# Substitutions in a minibinder against a DUF7344 protein

A phenylalanine on a target helix stood out at this site, with side chains from the first and third helices of a 72-residue minibinder gathered around it. The target was a DUF7344 domain-containing protein from Natronoarchaeum, and its sequence here may represent just one domain. All structures and binding effects were computed, not measured.

Target sequence: MQSGLNGGDDQTHSPELTPGRVFEVLESSRRRHVLSILRQRSCELSNAELAATVAVREGDYDCPTDVDEDRLRQVQLSLHHVHLPKLESVGLIERSRGDAQTVALAGDLGPLEPGLDARQTGEQREYYTN

Starting binder: SELREEIGQVFLKFLEVVERREQSGEPIDESLFEAFERELEEVAERYPSEDARRKVEIMKEVLREMVRSLAQ

Here is the predicted structure of the unmutated complex.
């Protein structure tokens, strides 16, 4: 690595998952749920579908239709204003530019993978058998 | 921030140990969690604030749950 006073001054650096950014992502259980859900589904989800799934995972609900409407709205607002922008800013998700508002993983989750599983286990007995 | 970087570094070191143990078959158990819990407590000592205490406790819970999940 180098050193040099002027090495590498025009390098393209993508938003890297520095240790601090890794912790910033992991520090919110809601952000961990978002990433885990997107990984599980392996496809784009609408913002509404994502919020409903997050609310189910955070609460003790059997299915999305059981989620209290006020709780669902609170989840929707926090995803829209806080969590999705933060995840997008560190390069972990992509949001649709079209008319449908969808979200998908932008690529490999890397060091975040094990931290997401810990939150899944915290809900381990909440098993869907549909 | 420097606090988040230090907490993140503890997490990444924990991950390296976990991955190595999974590949070698060495157990992931409570003693591993306790070693990293001590490292996190040292971070809280370097940053004595309510914010740092709260962040350290969050990461301790994340690590605790990971160990519980990975234990056979």
């Amino acid at each position: 690595m180098q050193s040099g006073l002027n090495g590498g001054d025009d390098q393209t650096h993508s938003p890297e998952l520095t240790p601090g950014r890794v912790f910033e992502v992991l520090e919110s259980s809601r952000r961990r749920h978002v990433l885990s859900i997107l990984r599980q589904r392996s496809c784009e989800l609408s913002n509404a579908e994502l919020a409903a799934t997050v609310a189910v995972r955070e609460g003790d609900y059997d299915c999305p239709t059981d989620v209290d409407e006020d709780r669902l709205r609170q989840v929707q607002l926090s995803l829209h204003h806080v969590h999705l922008p933060k995840l997008e800013s560190v390069g972990l998700i992509e949001r649709s530019r079209g008319d449908a508002q969808t979200v998908a993983l932008a690529g490999d989750l890397g060091p975040l993978e094990p931290g997401l599983d810990a939150r899944q286990t915290g809900e381990q007995r909440e098993y869907y058998t549909n | 921030s420097e606090l988040r970087e230090e907490i993140g570094q503890v997490f990444l070191k924990f991950l390296e140990v976990v991955e190595r143990r999974e590949q070698s078959g060495e157990p992931i158990d409570e003693s591993l969690f306790e070693a990293f819990e001590r490292e996190l407590e040292e971070v809280a000592e370097r940053y004595p604030s309510e914010d740092a205490r709260r962040k350290v406790e969050i990461m301790k819970e994340v690590l605790r749950e990971m160990v519980r999940s990975l234990a056979q």

That phenylalanine, F23, lay among the target's nonpolar P19, V22 and L26, beside acidic E24 and E27. A second stretch of the target, from P111 to R119, completed the site. Each candidate was compared with the parent sequence, meaning the best design up to that point.

## Q9I + S69M

Binder Q9 rested against target P19, while S69 only grazed target D117 and T121. Replacing both left the ranking about level, and the parent sequence was kept. I9 still met P19. M69 reached target A118, but binder M66 lost that contact, so the candidate may simply have traded one contact for another.

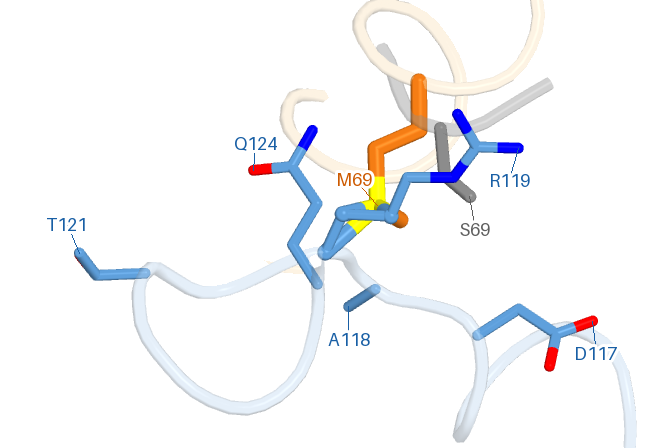
S69M near target D117, A118 and T121, with the old side chain gray, the new one orange and target residues blue, as in all close-ups. In every panel, a dashed line is a polar contact in that particular model; the text counts only contacts that most of the models share.

## E5Y + E65V

Binder E5 hydrogen-bonded to target T18 and the G20 backbone and lay against P19 and G20, while E65 formed a salt bridge with target R119. The candidate ranked far lower and was dropped. It had no reliable modelled pose. Losing polar contacts on both helices could explain this, although neither substitution can be blamed individually.

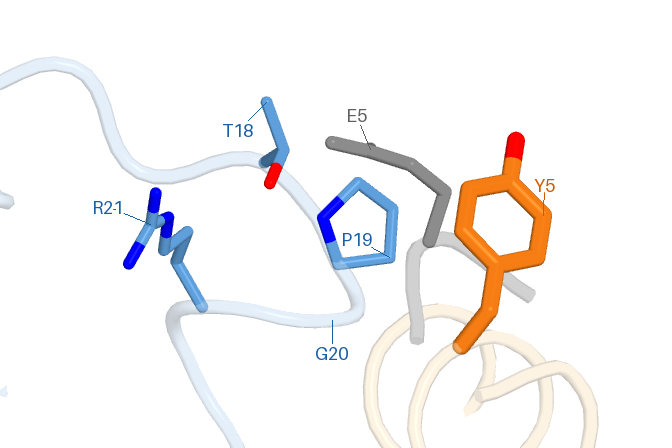
E5Y beside target T18, P19, G20 and R21.

## R4H

Binder R4, on helix 1, leaned on target F23 and paired with the charge of E27. Histidine gave a predicted gain, and R4H entered the parent sequence.

H4 lay against target G20, F23 and E24 and hydrogen-bonded to E24. Its compact ring probably fitted this helix surface better than the long, flexible arginine. The gain came even though the salt bridges from binder positions 4 and 55 to E27 disappeared, as did the contact between binder M66 and target A118.

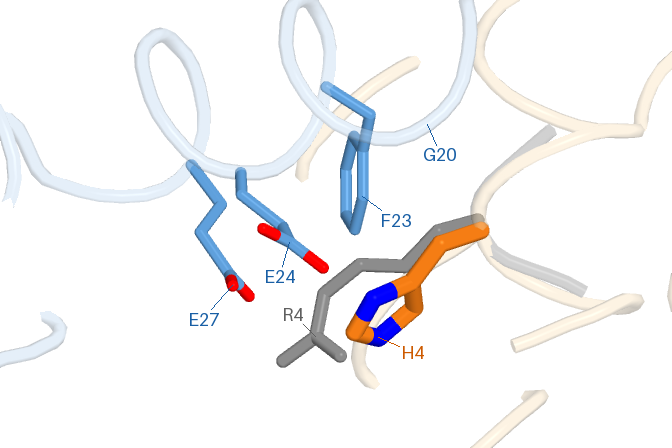
R4H with target G20, F23, E24 and E27.

## G8V + E61W

Binder G8 made only glancing contact with target P19 and F23, as did E61 with target R119. The pair was computed to be strongly unfavorable and was discarded. No dependable pose emerged. Both substitutions added bulk, so crowding at either position was plausible.

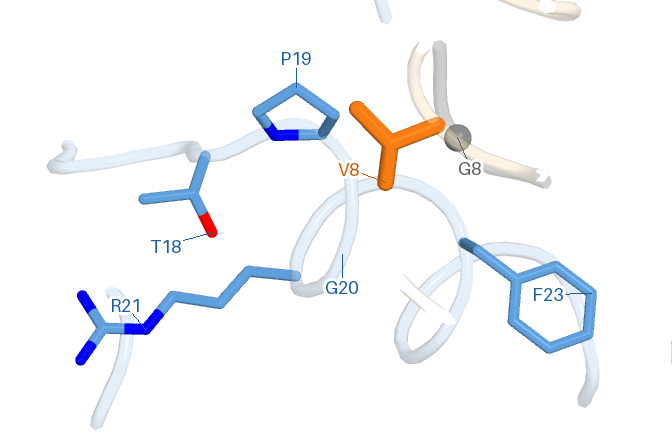
G8V near target P19, G20 and F23, with the candidate overlaid on the earlier design's pose.

## E5M + G8I

Binder E5 hydrogen-bonded to the target around T18 and G20, and G8 sat one helical turn away, skimming P19 and F23. A large predicted loss ruled out this candidate, which could not be placed on the target with confidence. Methionine cannot reproduce glutamate's hydrogen bonds, and isoleucine needs much more room than glycine. Either might have mattered.

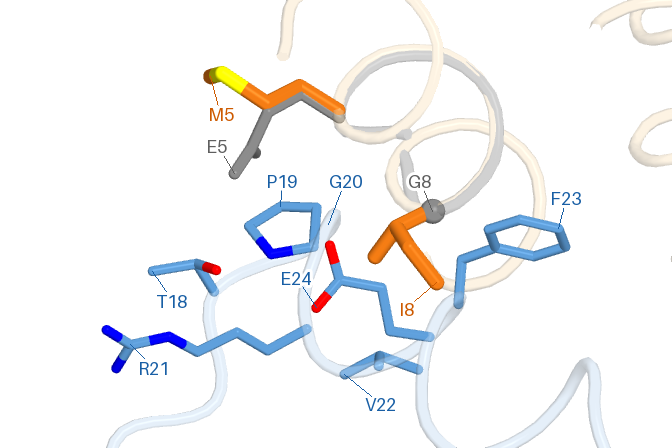
E5M + G8I near target T18, P19, G20 and F23, superimposed on the earlier design's pose.

## E61D + V62I

On binder helix 3, E61 brushed target R119, and V62 scarcely reached target L26 and R32. This candidate ranked higher, so both substitutions were carried forward with R4H.

I62 now packed against L26, whereas D61 merely grazed target Q120. Isoleucine's extra carbon probably closed a small gap beside the leucine. That is the likelier explanation, but the two substitutions were not tested separately.

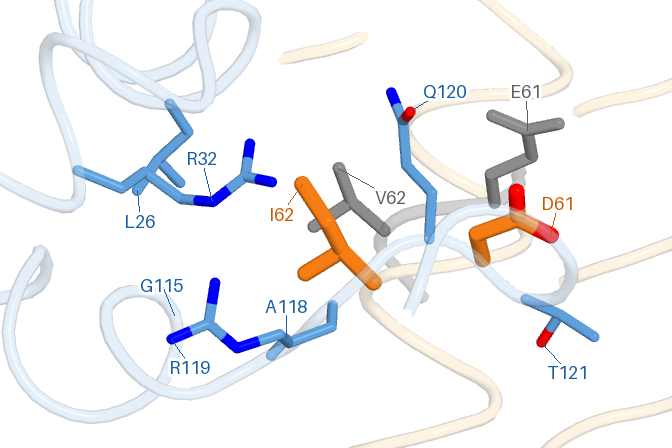
V62I + E61D with target L26, R32, R119 and Q120.

## E19A

Binder E19, on helix 1, had no consistent contact with the target. Alanine made no appreciable predicted difference and was not adopted. It too stayed clear of the target, as expected for a position outside the interface.

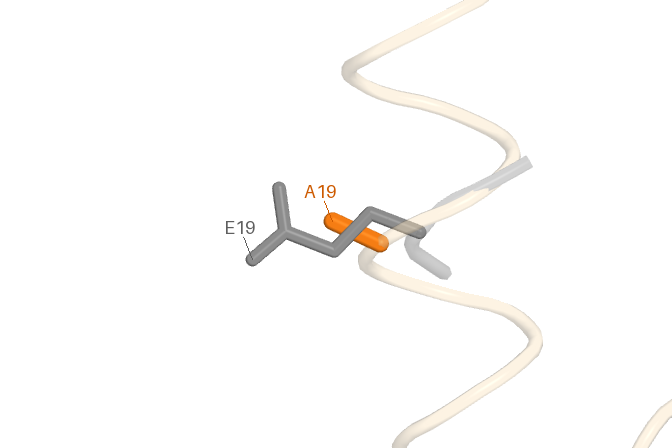
E19A, with no target residue near enough to be drawn.

## I7L + K55E

Binder I7 and K55 both lay against target F23, from helices 1 and 3 respectively. The candidate ranked far below the parent sequence and was set aside.

Both new residues still touched F23, but E55 brought a negative charge close to target E27. Repulsion may have contributed, and leucine's different branching may have altered the fit against the ring. The candidate could not distinguish these possibilities.

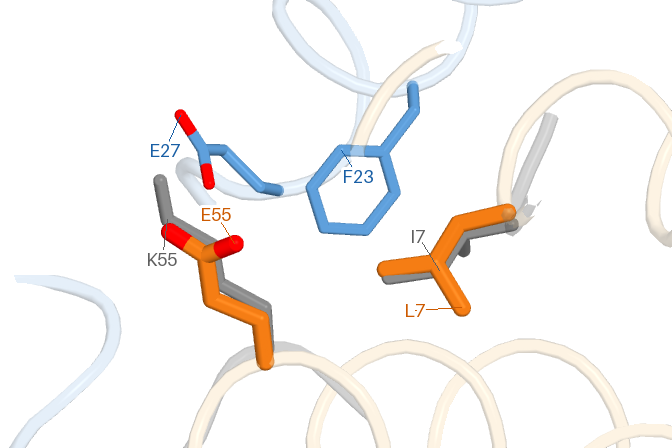
K55E + I7L beside target F23 and E27.

## G8M

Binder G8, in slight contact with target P19 and F23, was changed on its own. Methionine was computed to be highly unfavorable, and glycine stayed.

No credible pose was found, and this time a single substitution was responsible. Glycine's lack of a side chain probably let helix 1 approach the target closely. A position with little contact does not necessarily have room to spare.

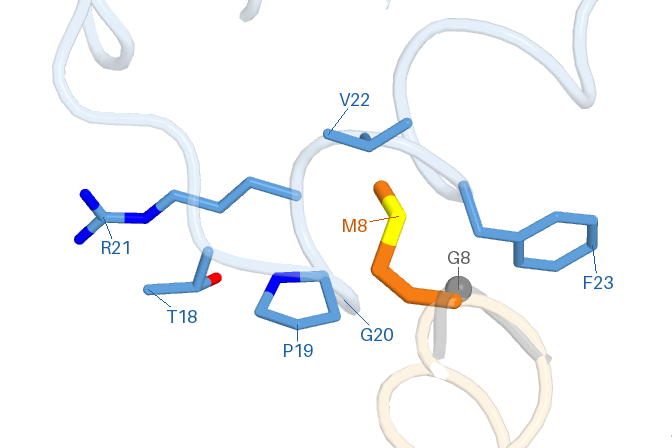
G8M near target P19, G20 and F23, with the candidate laid over the earlier design's pose.

## K55R + M66E

Binder K55 touched target F23, and M66 rested on target P114. The result was a predicted loss, leaving the parent sequence in place.

R55 kept the F23 contact and formed a salt bridge with target E27, while binder H4 shifted its hydrogen bond from target E24 to E27. E66 still met P114 but sat near the like charge of target D117. Putting an acid in place of a nonpolar side chain there seemed the likelier cause.

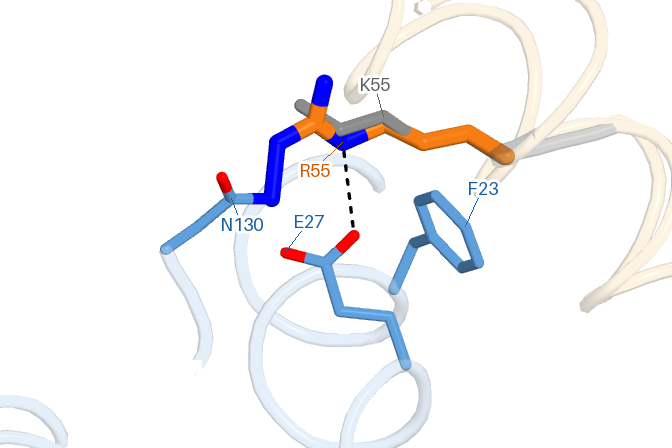
K55R with target F23 and E27, with the old binder overlaid on the new pose.

## I7V + G8R

Binder I7 lay against target F23, and neighboring G8 lightly touched both F23 and P19. This candidate fell far lower in the ranking and was rejected. Its placement on the target was uncertain. As with valine, isoleucine and methionine, arginine at position 8 probably obstructed close approach, obscuring any effect of I7V.

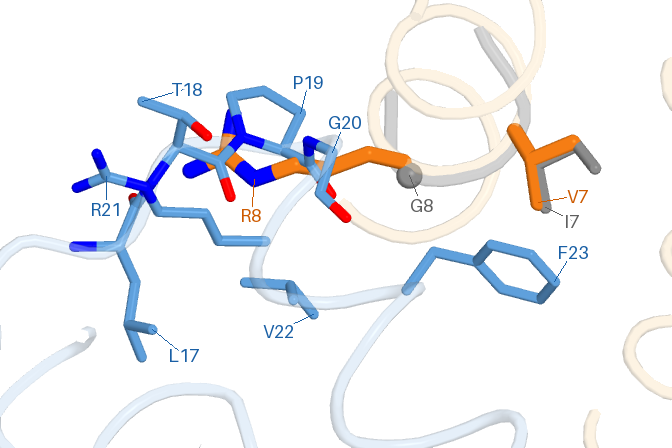
G8R + I7V near target P19, G20 and F23, superimposed on the earlier design's pose.

## I58D

Binder I58, on helix 3, packed against target E27. Aspartate produced a large predicted loss and was not retained.

D58 lost that contact and only grazed target R119, and a new contact between binder E65 and R119 did not compensate. The short, acidic side chain was probably unable to cover E27 and was poorly matched to its charge.

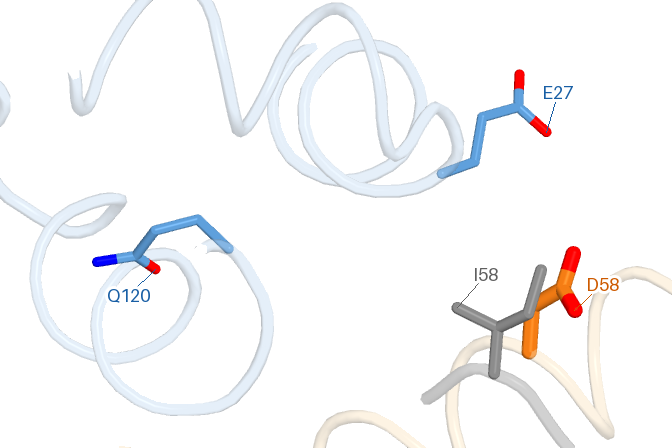
I58D with target E27 and Q120.

## F11Y + S69I

Binder F11 sat against target V22 and L26, while S69 had no persistent target contact. The combination was computed to be favorable, and both substitutions joined the parent sequence.

Y11 kept the nonpolar contacts, also packed against target G115, and hydrogen-bonded to the backbone of P111 and G115. I69 made no steady contact, and binder H4 let go of target E24. Tyrosine was the probable source of the gain, since its hydroxyl could reach backbone partners while its ring stayed in place, though it was not tested alone.

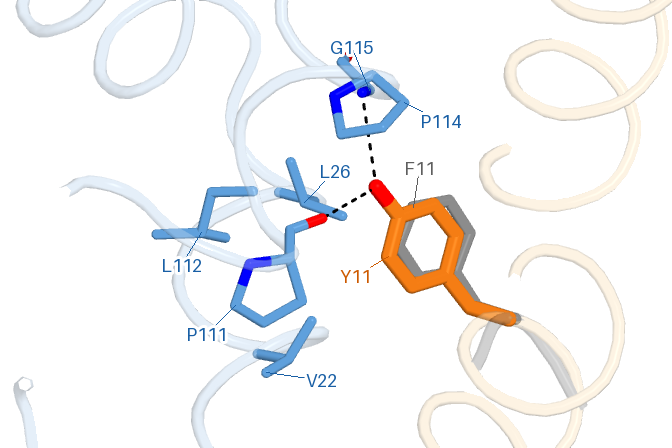
F11Y among target V22, L26, P111 and G115.

## E39K + K55D

Binder E39, on helix 2, made no lasting contact with the target, and K55 touched target F23. Reversing both charges was computed to be roughly neutral, so the parent sequence stood.

K39 remained out of contact. D55 met F23 and lay close to target E27, while binder H4 regained its packing and hydrogen bond with target E24. An acid at position 55 was therefore tolerated in this setting, which cautions against blaming the earlier I7L + K55E loss on charge alone.

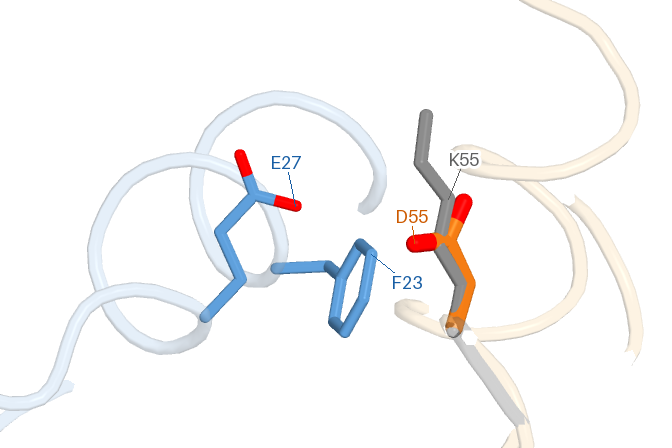
K55D beside target F23 and E27, with the old binder laid over the new pose.

## E5T + I58R

Binder E5 touched target P19 and hydrogen-bonded to the G20 backbone, and I58 lay against target E27. The candidate ranked about the same, and neither substitution was kept.

T5 only skimmed P19 and G20, R58 preserved the E27 contact, and binder H4 again engaged target E24. Unlike aspartate, arginine offered a long side chain without a negative charge, which may explain its tolerance at position 58. The hydrogen bond from E5 appeared dispensable here, unless other changes offset its loss.

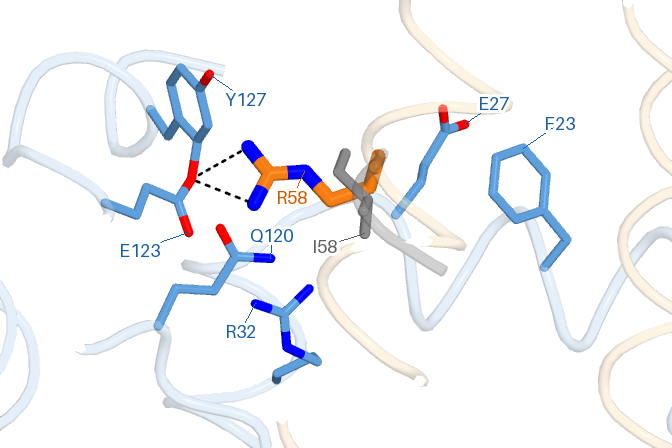
I58R with target F23, E27 and R32.

## L15I + K55R

Binder L15 spanned target P111 and P114, and K55 rested on target F23. There was no clear predicted gain or loss, and the parent sequence was retained.

I15 touched only P114. R55 added a salt bridge to target E27 while staying on F23, and binder H4 gained a hydrogen bond to E27 and contact with E24. These additions may have balanced the lost proline contact, or all may have mattered little. The result also pointed toward M66E as the cause of the earlier K55R + M66E loss.

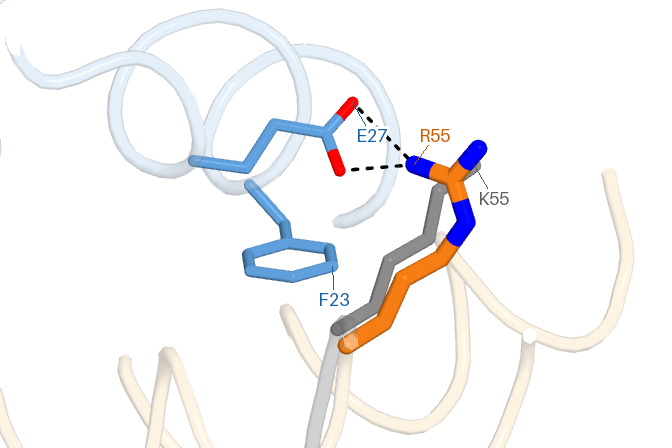
K55R next to target F23 and E27.

## L15Y + D61S

Binder L15 lay across target P111 and P114, whereas D61 had no stable partner on the target. The ranking hardly moved, and the substitutions were not carried forward.

Y15 covered both prolines, and S61 just brushed target E123. Binder L12 picked up target V22, and H4 renewed its hydrogen bond and packing with target E24. The contacts did not explain why these additions brought no predicted benefit.

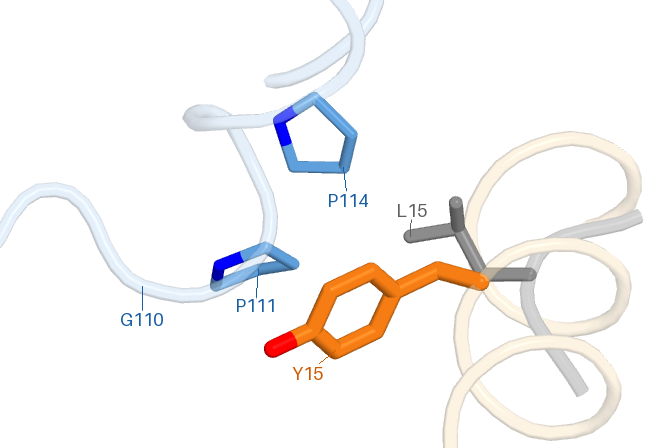
L15Y near target G110, P111 and P114.

## The final design

The best design came from the F11Y + S69I candidate and carried R4H + F11Y + E61D + V62I + S69I. It ranked far higher than the starting binder, and its interface was predicted with confidence.

Final binder: SELHEEIGQVYLKFLEVVERREQSGEPIDESLFEAFERELEEVAERYPSEDARRKVEIMKDILREMVRILAQ

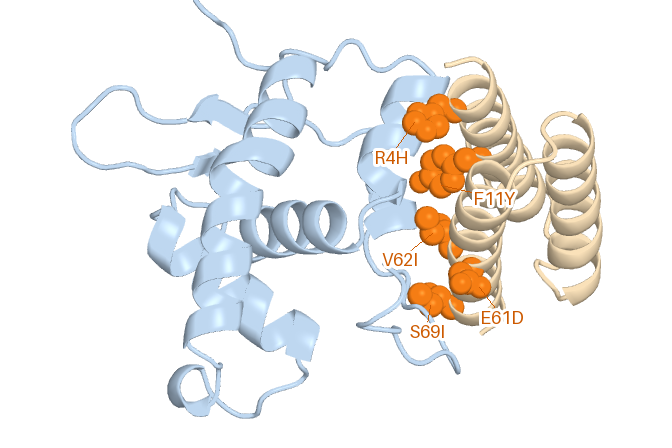
The final complex, with the target pale blue, the binder pale orange and side chains that differ from the start shown as orange spheres.

## What this target wants from a binder

The predictions favored close, largely nonpolar packing by helices 1 and 3. Binder H4, I7, K55 and M59 surrounded target F23, with histidine preferred to arginine at position 4. Binder E5, Q9 and L12 covered target P19, and L12, L15 and M66 met the prolines at target positions 111 and 114.

The favored design had tyrosine at binder position 11, combining a ring against target V22 and L26 with hydrogen bonds to the P111 and G115 backbone. It had isoleucine at position 62, reaching target L26 and A118, the latter also touched by binder E65. Both residues arrived in pairs of substitutions, so their individual value remained an inference. Position 58 accepted isoleucine or, in one pairing, arginine against target E27, but salt bridges to E27 brought no evident predicted advantage.

Above all, the predictions favored keeping glycine at binder position 8. They also argued against aspartate at 58, against the pairs I7L + K55E and E5Y + E65V, and, more tentatively, against glutamate at 66 near target D117.